Client: A tryptophan on a helix marks this site on the target, a Mycobacteriaceae protein of the polyketide cyclase / dehydrase and lipid transport family.

The target is: MATVVRAVRVAAPAAEVTKVATDPTVVFPIMGSFGRFDFISRHRDGSEQWDLYLNVGSIHVGGRVRVSPLSTDTLIWQSLRGTRQRARIEVTPAGDGATVTMTMQVYFSGRVTGWLTGQLARGILARNMEAGLQQLRHHIEYGPG

The starting 74-residue minibinder is: DEEDEESLSERERRFLELFRERFGSEELLEEFQEFADEYIWNSRDPSEAEAFDPSSPYFDAEAAIDAFYRRIAQ

Co-folded model of the target and the binder:
């Protein structure tokens, strides 16, 4: 299992950042460098199903996820089938701006051999998450412009 | 960021040296990683969480090892 956390500071009011970062129909298309999300359905309780596809090097992480608001400032998803995984996007105020924190856990089937090899997979996942967060930051700070 | 692939390898080697100094072997590395994974997921502060994420440039090997040592000593 790999758990990775990354955060980005966004120079915009926290309410504006939350509106973008915690709406899956908005945030998921923005983070194309992280992965591809395809909408499937919406449930009566407000949660949704999406198919997720992302690459950790040569490892293809994919499957059906349930996406839901955990709170007004937090979006979470977890696997229903395919690669076992869960993640969250959290928005917290930070001065005149906000911090967007993305945390992801991926359970690779079978053991990745050795502790050092596991760190390589974590490093690749971390770079993908950072790239997605930078796309989100850029969209909010420069996108409508 | 100040880290690249070569720097990450150096930090990992230094971590393993510290780990062996504290525990006498690498036998507990998987237990350490499970502890760290749980800590990161349960944290509500990104700077605190990154200190336990070995892939982060803010990873604090001594703090993570000390926390794990205290956990298993209880």
């Amino acid at each position: 299992m790999a758990t990775v956390v990354r955060a980005v500071r966004v120079a915009a009011p926290a309410a504006e950042v939350t509106k973008v970062a915690t709406d899956p129909t908005v945030v998921f298309p923005i983070m194309g460098s992280f992965g591809r999300f395809d909408f499937i359905s919406r449930h009566r309780d407000g949660s949704e199903q999406w198919d997720l596809y992302l690459n950790v090097g040569s490892i293809h992480v994919g499957g059906r996820v349930r996406v839901s608001p955990l709170s007004t400032d937090t979006l979470i998803w977890q696997s229903l089938r395919g690669t076992r995984q869960r993640a969250r996007i959290e928005v917290t105020p930070a001065g005149d701006g906000a911090t967007v924190t993305m945390t992801m856990q991926v359970y690779f089937s079978g053991r990745v051999t050795g502790w050092l090899t596991g760190q390589l997979a974590r490093g690749i996942l971390a770079r993908n998450m950072e790239a997605g967060l930078q796309q989100l930051r850029h969209h909010i700070e420069y996108g409508p412009g | 960021d100040e880290e690249d692939e070569e720097s990450l390898s150096e930090r990992e080697r230094r971590f393993l040296e510290l780990f062996r100094e504290r525990f006498g072997s690498e036998e507990l590395l998987e237990e350490f990683q499970e502890f760290a994974d749980e800590y990161i997921w349960n944290s509500r502060d990104p700077s605190e969480a990154e200190a336990f994420d070995p892939s982060s440039p803010y990873f604090d090997a001594e703090a993570a090892i000390d926390a794990f040592y205290r956990r298993i000593a209880q």

How do they meet?

Consultant: The binder's Phe15, Leu16, Leu29 and Gln33 surround that tryptophan, Trp115, while its Asp37, Trp41 and Asp53 engage the target's strands. All structures and binding effects here are computed, not measured.

Client: Does D37T/W41F/A49M make this binder stickier?

Consultant: No, it is predicted to be far less sticky. Originally, Asp37 bonds to target Thr3 and Arg122, Trp41 lies across the strands, and Ala49 touches target Val5. This candidate cannot be placed reliably, so the cause is unresolved.

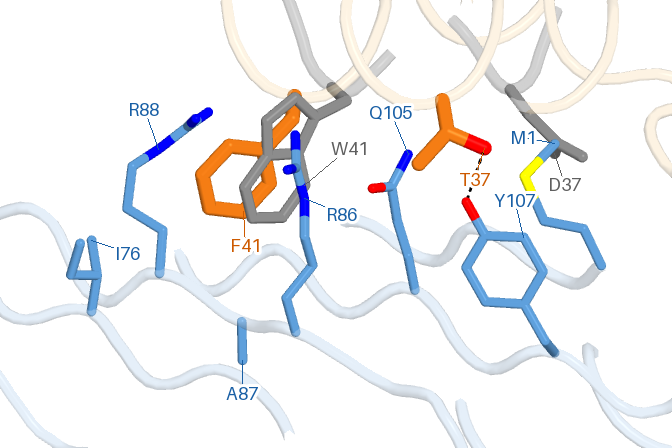
W41F and D37T near target Met1, Arg86 and Gln105, with old side chains gray, new ones orange and target residues blue. Throughout, dashed lines are the polar contacts of just the one model drawn; the text goes by what most predictions agree on, which may be fewer bonds.

Client: Does P46V/P54L/I72R improve or worsen binding?

Consultant: It improves predicted binding. Like the prolines they replace, Val46 touches target Thr101 and Leu54 meets target Trp115 and Gln119; position 72 makes no lasting contact. The new hydrophobic side chains may fit better, though none is tested alone. This candidate becomes the reference, on which further mutations build.

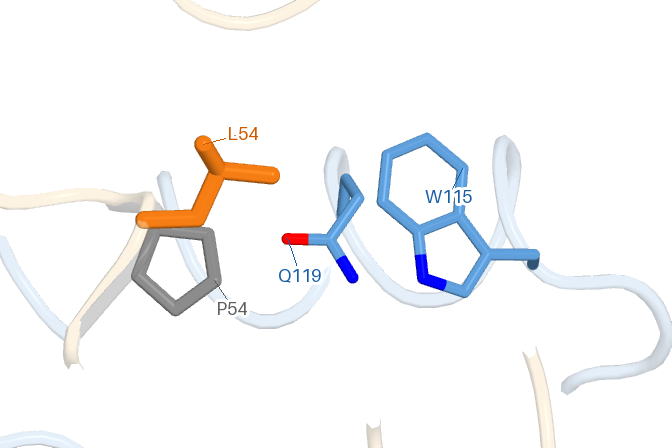
P54L beside target Trp115 and Gln119.

Client: Is binding stronger or weaker with Q33W/V46W?

Consultant: Much weaker, as modelled. Trp46 reaches beyond target Thr101 to Ala7 and Thr99, but Trp33 forfeits glutamine's hydrogen bonds to target Trp115 and Gln119. Binder Phe15, Leu29 and Leu54 also leave Trp115, which probably outweighs the gain.

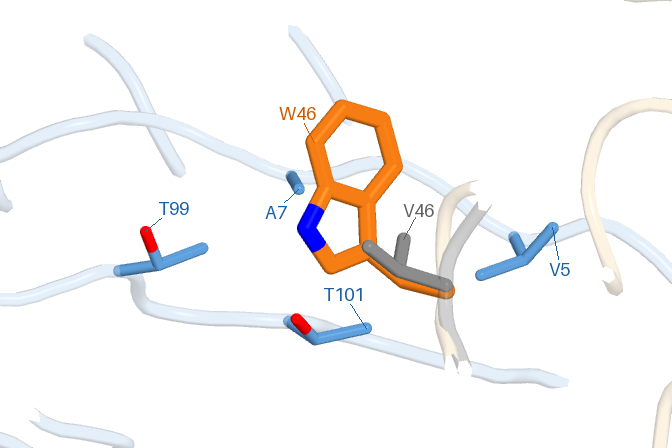
V46W near target Ala7, Thr99 and Thr101.

Client: Does E12Q/W41A make it stickier?

Consultant: No, far less sticky in the prediction. Position 12 grazes target Gln119 either way. Ala41 keeps the backbone hydrogen bond to target Arg88 and contact with Gln105, but loses Arg86, Ala87 and Thr103, suggesting that the broad ring matters.

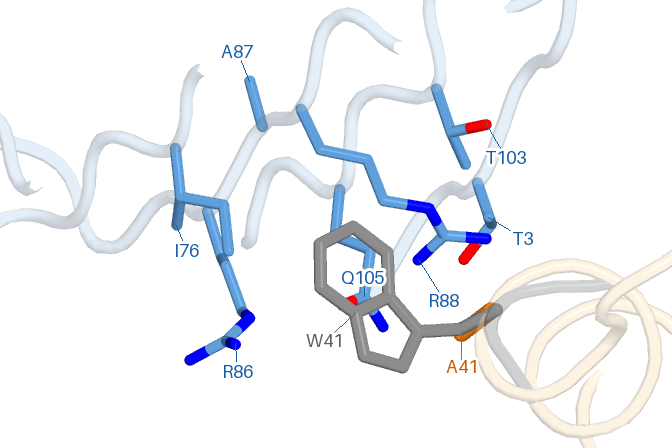
W41A against target Arg86, Ala87, Thr103 and Gln105.

Client: Can you tell me whether Y39E/W41I/S55T improves or worsens binding?

Consultant: It is expected to worsen it. Ile41 loses the same strand contacts as alanine, so hydrophobicity alone seems insufficient. Thr55 preserves serine's contacts, and position 39 has no steady partner before or after.

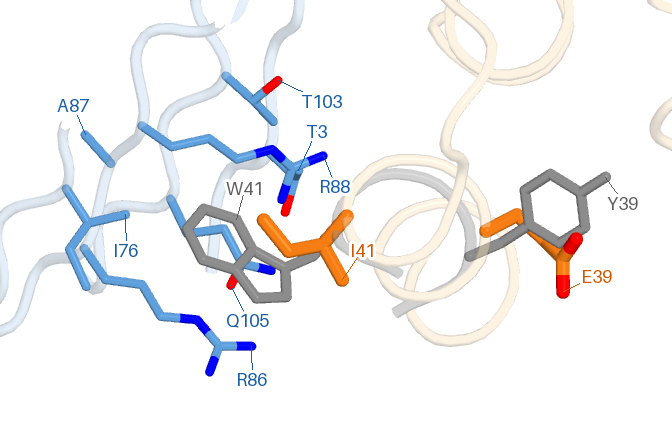
W41I and Y39E, with target Arg86, Arg88 and Gln105.

Client: Stronger or weaker with S55F?

Consultant: Far weaker, by prediction. Ser55 hydrogen-bonds to target Arg6 and rests against Arg122. With phenylalanine, no dependable binding arrangement emerges; the ring lacks a hydroxyl and is plausibly too bulky for this loop position.

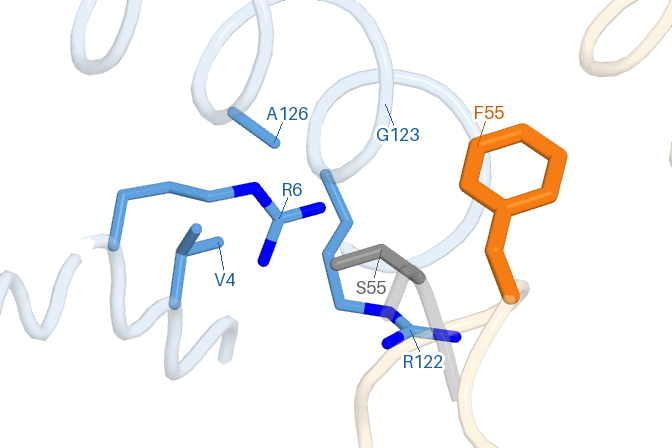
S55F near target Arg6 and Arg122.

Client: Does S55T alone make the binder stickier?

Consultant: No, it is predicted to be about equally sticky. Threonine retains the hydroxyl and serine's contacts with target Arg6 and Arg122. It also touches target Gly123, without evident benefit, so the reference keeps serine.

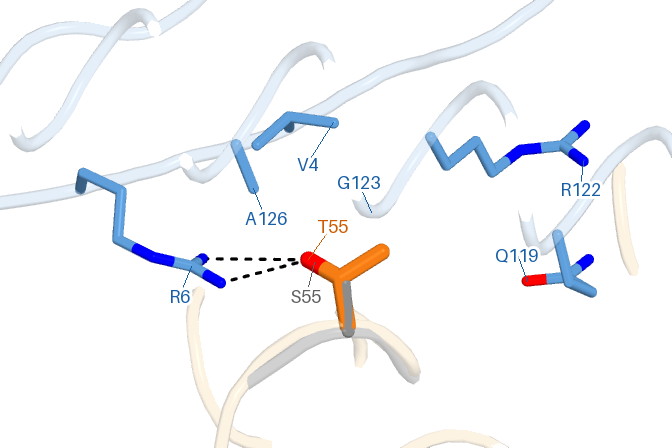
S55T among target Arg6, Arg122 and Gly123.

Client: Does E5H/L29Y/D37E help or hurt?

Consultant: It hurts computed binding. Glu37 still touches target Met1 and Thr3 but loses aspartate's hydrogen bonds to Thr3 and salt bridge to Arg122, perhaps through its extra length. Tyr29 leaves target Trp115, as do binder Phe15 and Leu16, and His5 drops a faint contact with target Arg127. The blame cannot be divided.

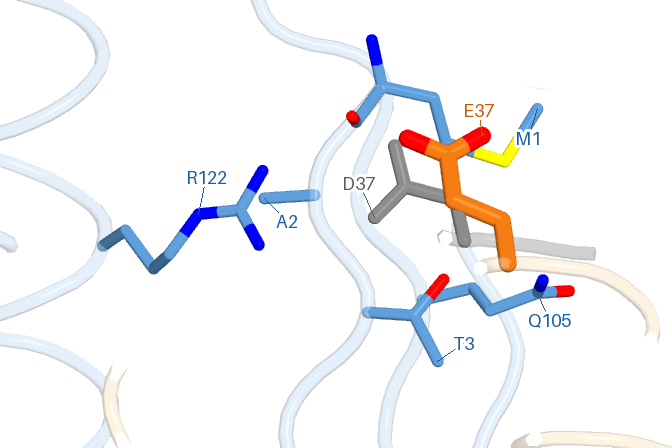
D37E near target Met1, Thr3 and Arg122.

Client: Which word fits F15Y/R44E, stronger or weaker?

Consultant: Weaker, in the model. Tyr15 loses phenylalanine's contact with target Trp115. Glu44 removes a like-charge pairing with target Arg88, but also the salt bridge to target Glu90, and binder Ser43 loses its backbone bond to Arg88. Either mutation could be responsible.

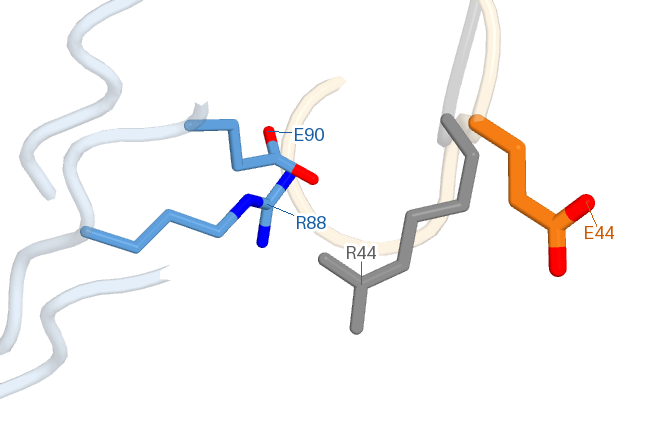
R44E beside target Arg88 and Glu90.

Client: Is the binder stickier with D37L/E50Y?

Consultant: No, predicted stickiness falls sharply. No trustworthy complex emerges to inspect. Glu50 only brushes target Val5 in the reference, so the likelier cause is that leucine cannot supply Asp37's hydrogen bonds or charge.

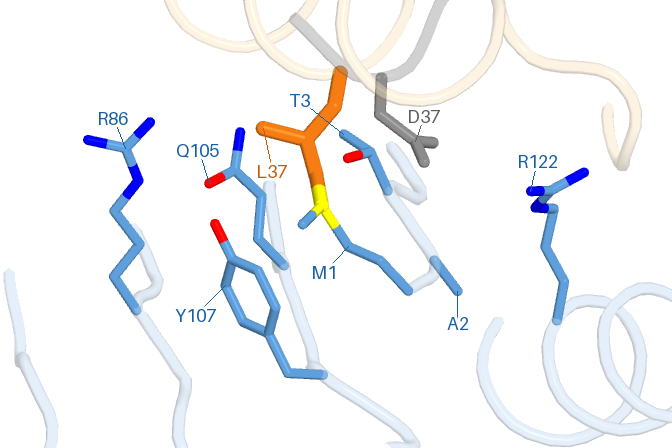
D37L near target Met1, Thr3 and Arg122.

Client: Does Q33W by itself improve or worsen binding?

Consultant: It worsens predicted binding. Glutamine's hydrogen bonds to target Trp115 and Gln119 vanish, and Trp33 finds no stable partner. Binder Phe15, Leu16 and Leu29 also lose Trp115, suggesting that bulk here disrupts the surrounding cluster.

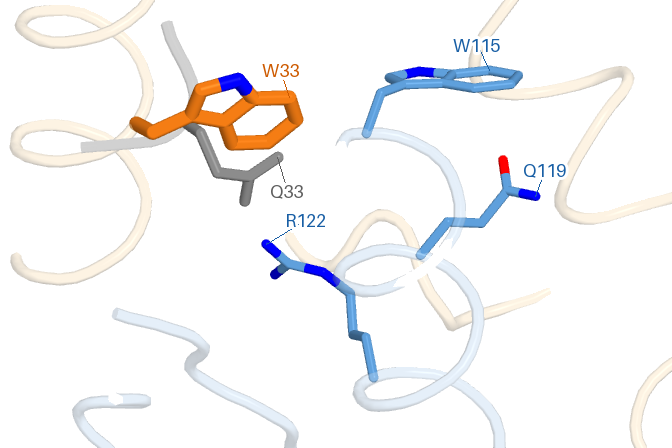
Q33W with target Trp115, Gln119 and Arg122.

Client: And W41F/S47A/L54P, stronger or weaker?

Consultant: Weaker, as computed. Phe41 keeps tryptophan's contacts and adds target Thr3, while position 47 stays uninvolved. Restoring Pro54 loses contact with target Trp115. That loss or the smaller ring at 41 could explain the decline.

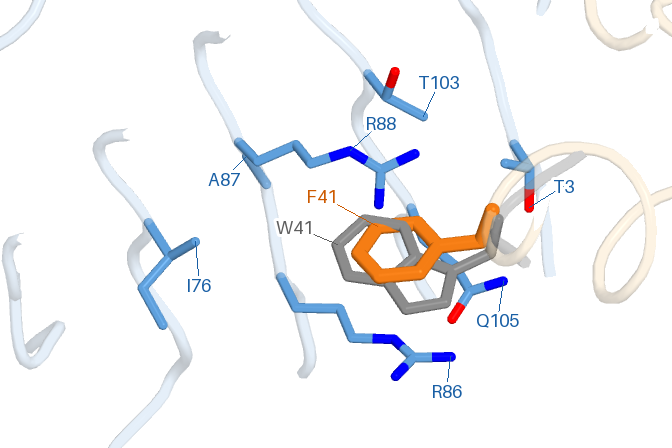
W41F against target Thr3, Arg86 and Gln105.

Client: Does S56D make it stickier?

Consultant: No, it is modelled as much less sticky. Ser56 skims target Arg6, whereas Asp56 makes no lasting contact despite its complementary charge. Binder Asp53 loses target Val5, and binder Leu54 loses target Gln119, so the loop may shift.

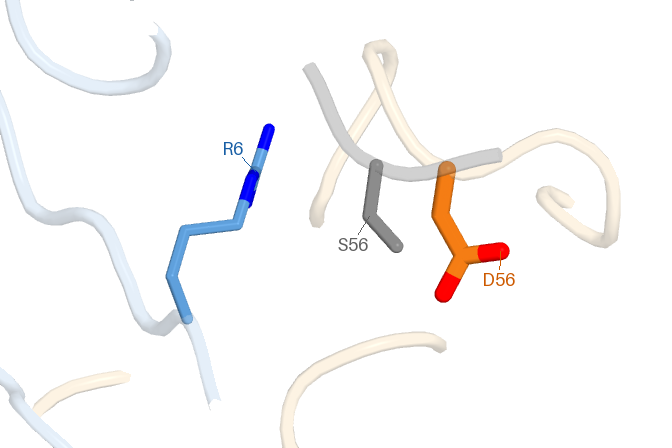
S56D near target Arg6.

Client: Is binding improved or worsened by L29M/A49L?

Consultant: Greatly worsened, the prediction says. Met29 still meets target Trp115 and Leu49 still meets target Val5, while binder Ser43 loses its backbone bond to target Arg88. Crowding by Leu49 is possible, but the contacts hardly explain so large a drop.

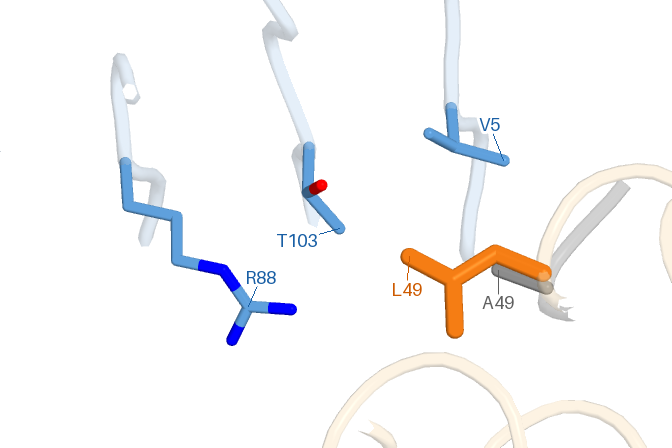
A49L near target Val5, Arg88 and Thr103.

Client: Pick the word for S7L: stronger or weaker?

Consultant: Stronger, by prediction. Ser7, in the binder's first helix, has no steady partner; leucine reaches target Leu120, probably burying hydrophobic surface. Binder Leu8 also gains target Trp115 and Leu116. Although binder Gln33 and Asp37 lose their respective bonds to target Gln119 and Arg122, this becomes the reference.

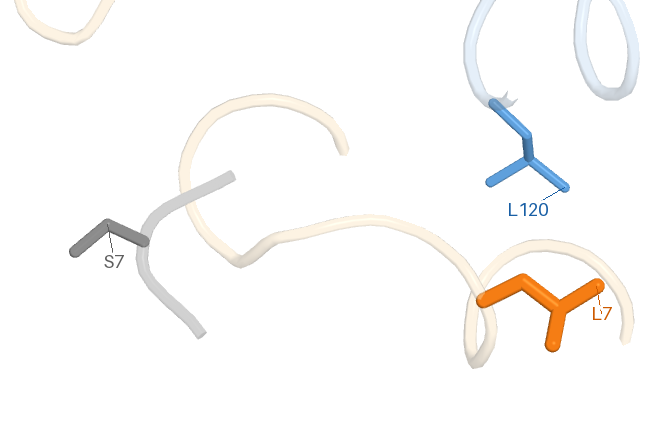
S7L beside target Leu120, with the old binder laid onto the new pose.

Client: Does E26D/S55T make that reference stickier?

Consultant: Yes, it is predicted to be stickier. Loop position 26 has no steady contact either way. Here Ser55 makes only a backbone hydrogen bond to target Arg6; Thr55 adds further bonding to Arg6 and nestles against target Arg122 and Ala126. S55T looks neutral in the earlier reference, so its value may depend on Leu7, or Asp26 may contribute indirectly. Both mutations are kept.

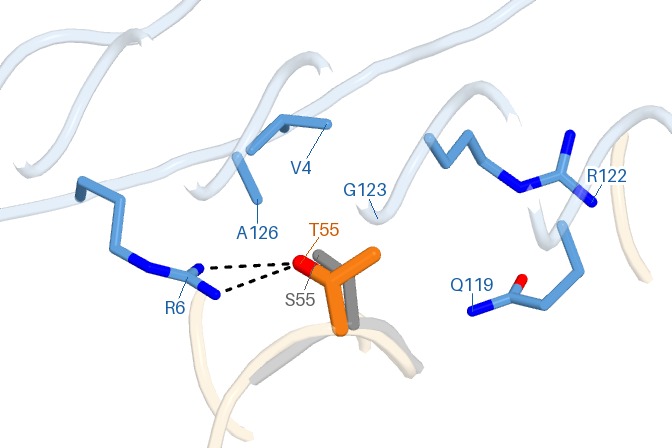
S55T among target Arg6, Arg122 and Ala126.

Client: Which candidate is best overall?

Consultant: That one, carrying S7L/E26D/P46V/P54L/S55T/I72R. It has a confidently modelled interface and far better predicted binding than the start.

Its sequence is: DEEDEELLSERERRFLELFRERFGSDELLEEFQEFADEYIWNSRDVSEAEAFDLTSPYFDAEAAIDAFYRRRAQ

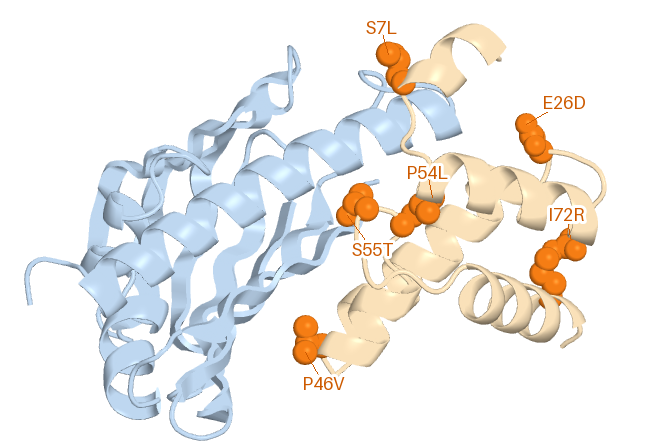
The final complex, with the target pale blue, the binder pale orange and side chains that differ from the start as orange spheres.

Client: What does this target want from a binder?

Consultant: Along the target's helix, the predictions favor hydrophobic cover: binder Phe15, Leu16, Leu29 and Leu54 around Trp115, with Gln33 hydrogen-bonding to it, and binder Leu7 against target Leu120. On the strands, they favor the binder's short, acidic Asp37 at target Thr3 and a broad aromatic like Trp41. In the binder's loop, they favor Asp53 and a small hydroxyl residue at 55, both engaging target Arg6.

They disfavor bulky rings at binder positions 33 and 55, aspartate at 56 and, judging from combined mutations, replacing Asp37 or shrinking Trp41. New contacts elsewhere seem not to repay uncovering target Trp115.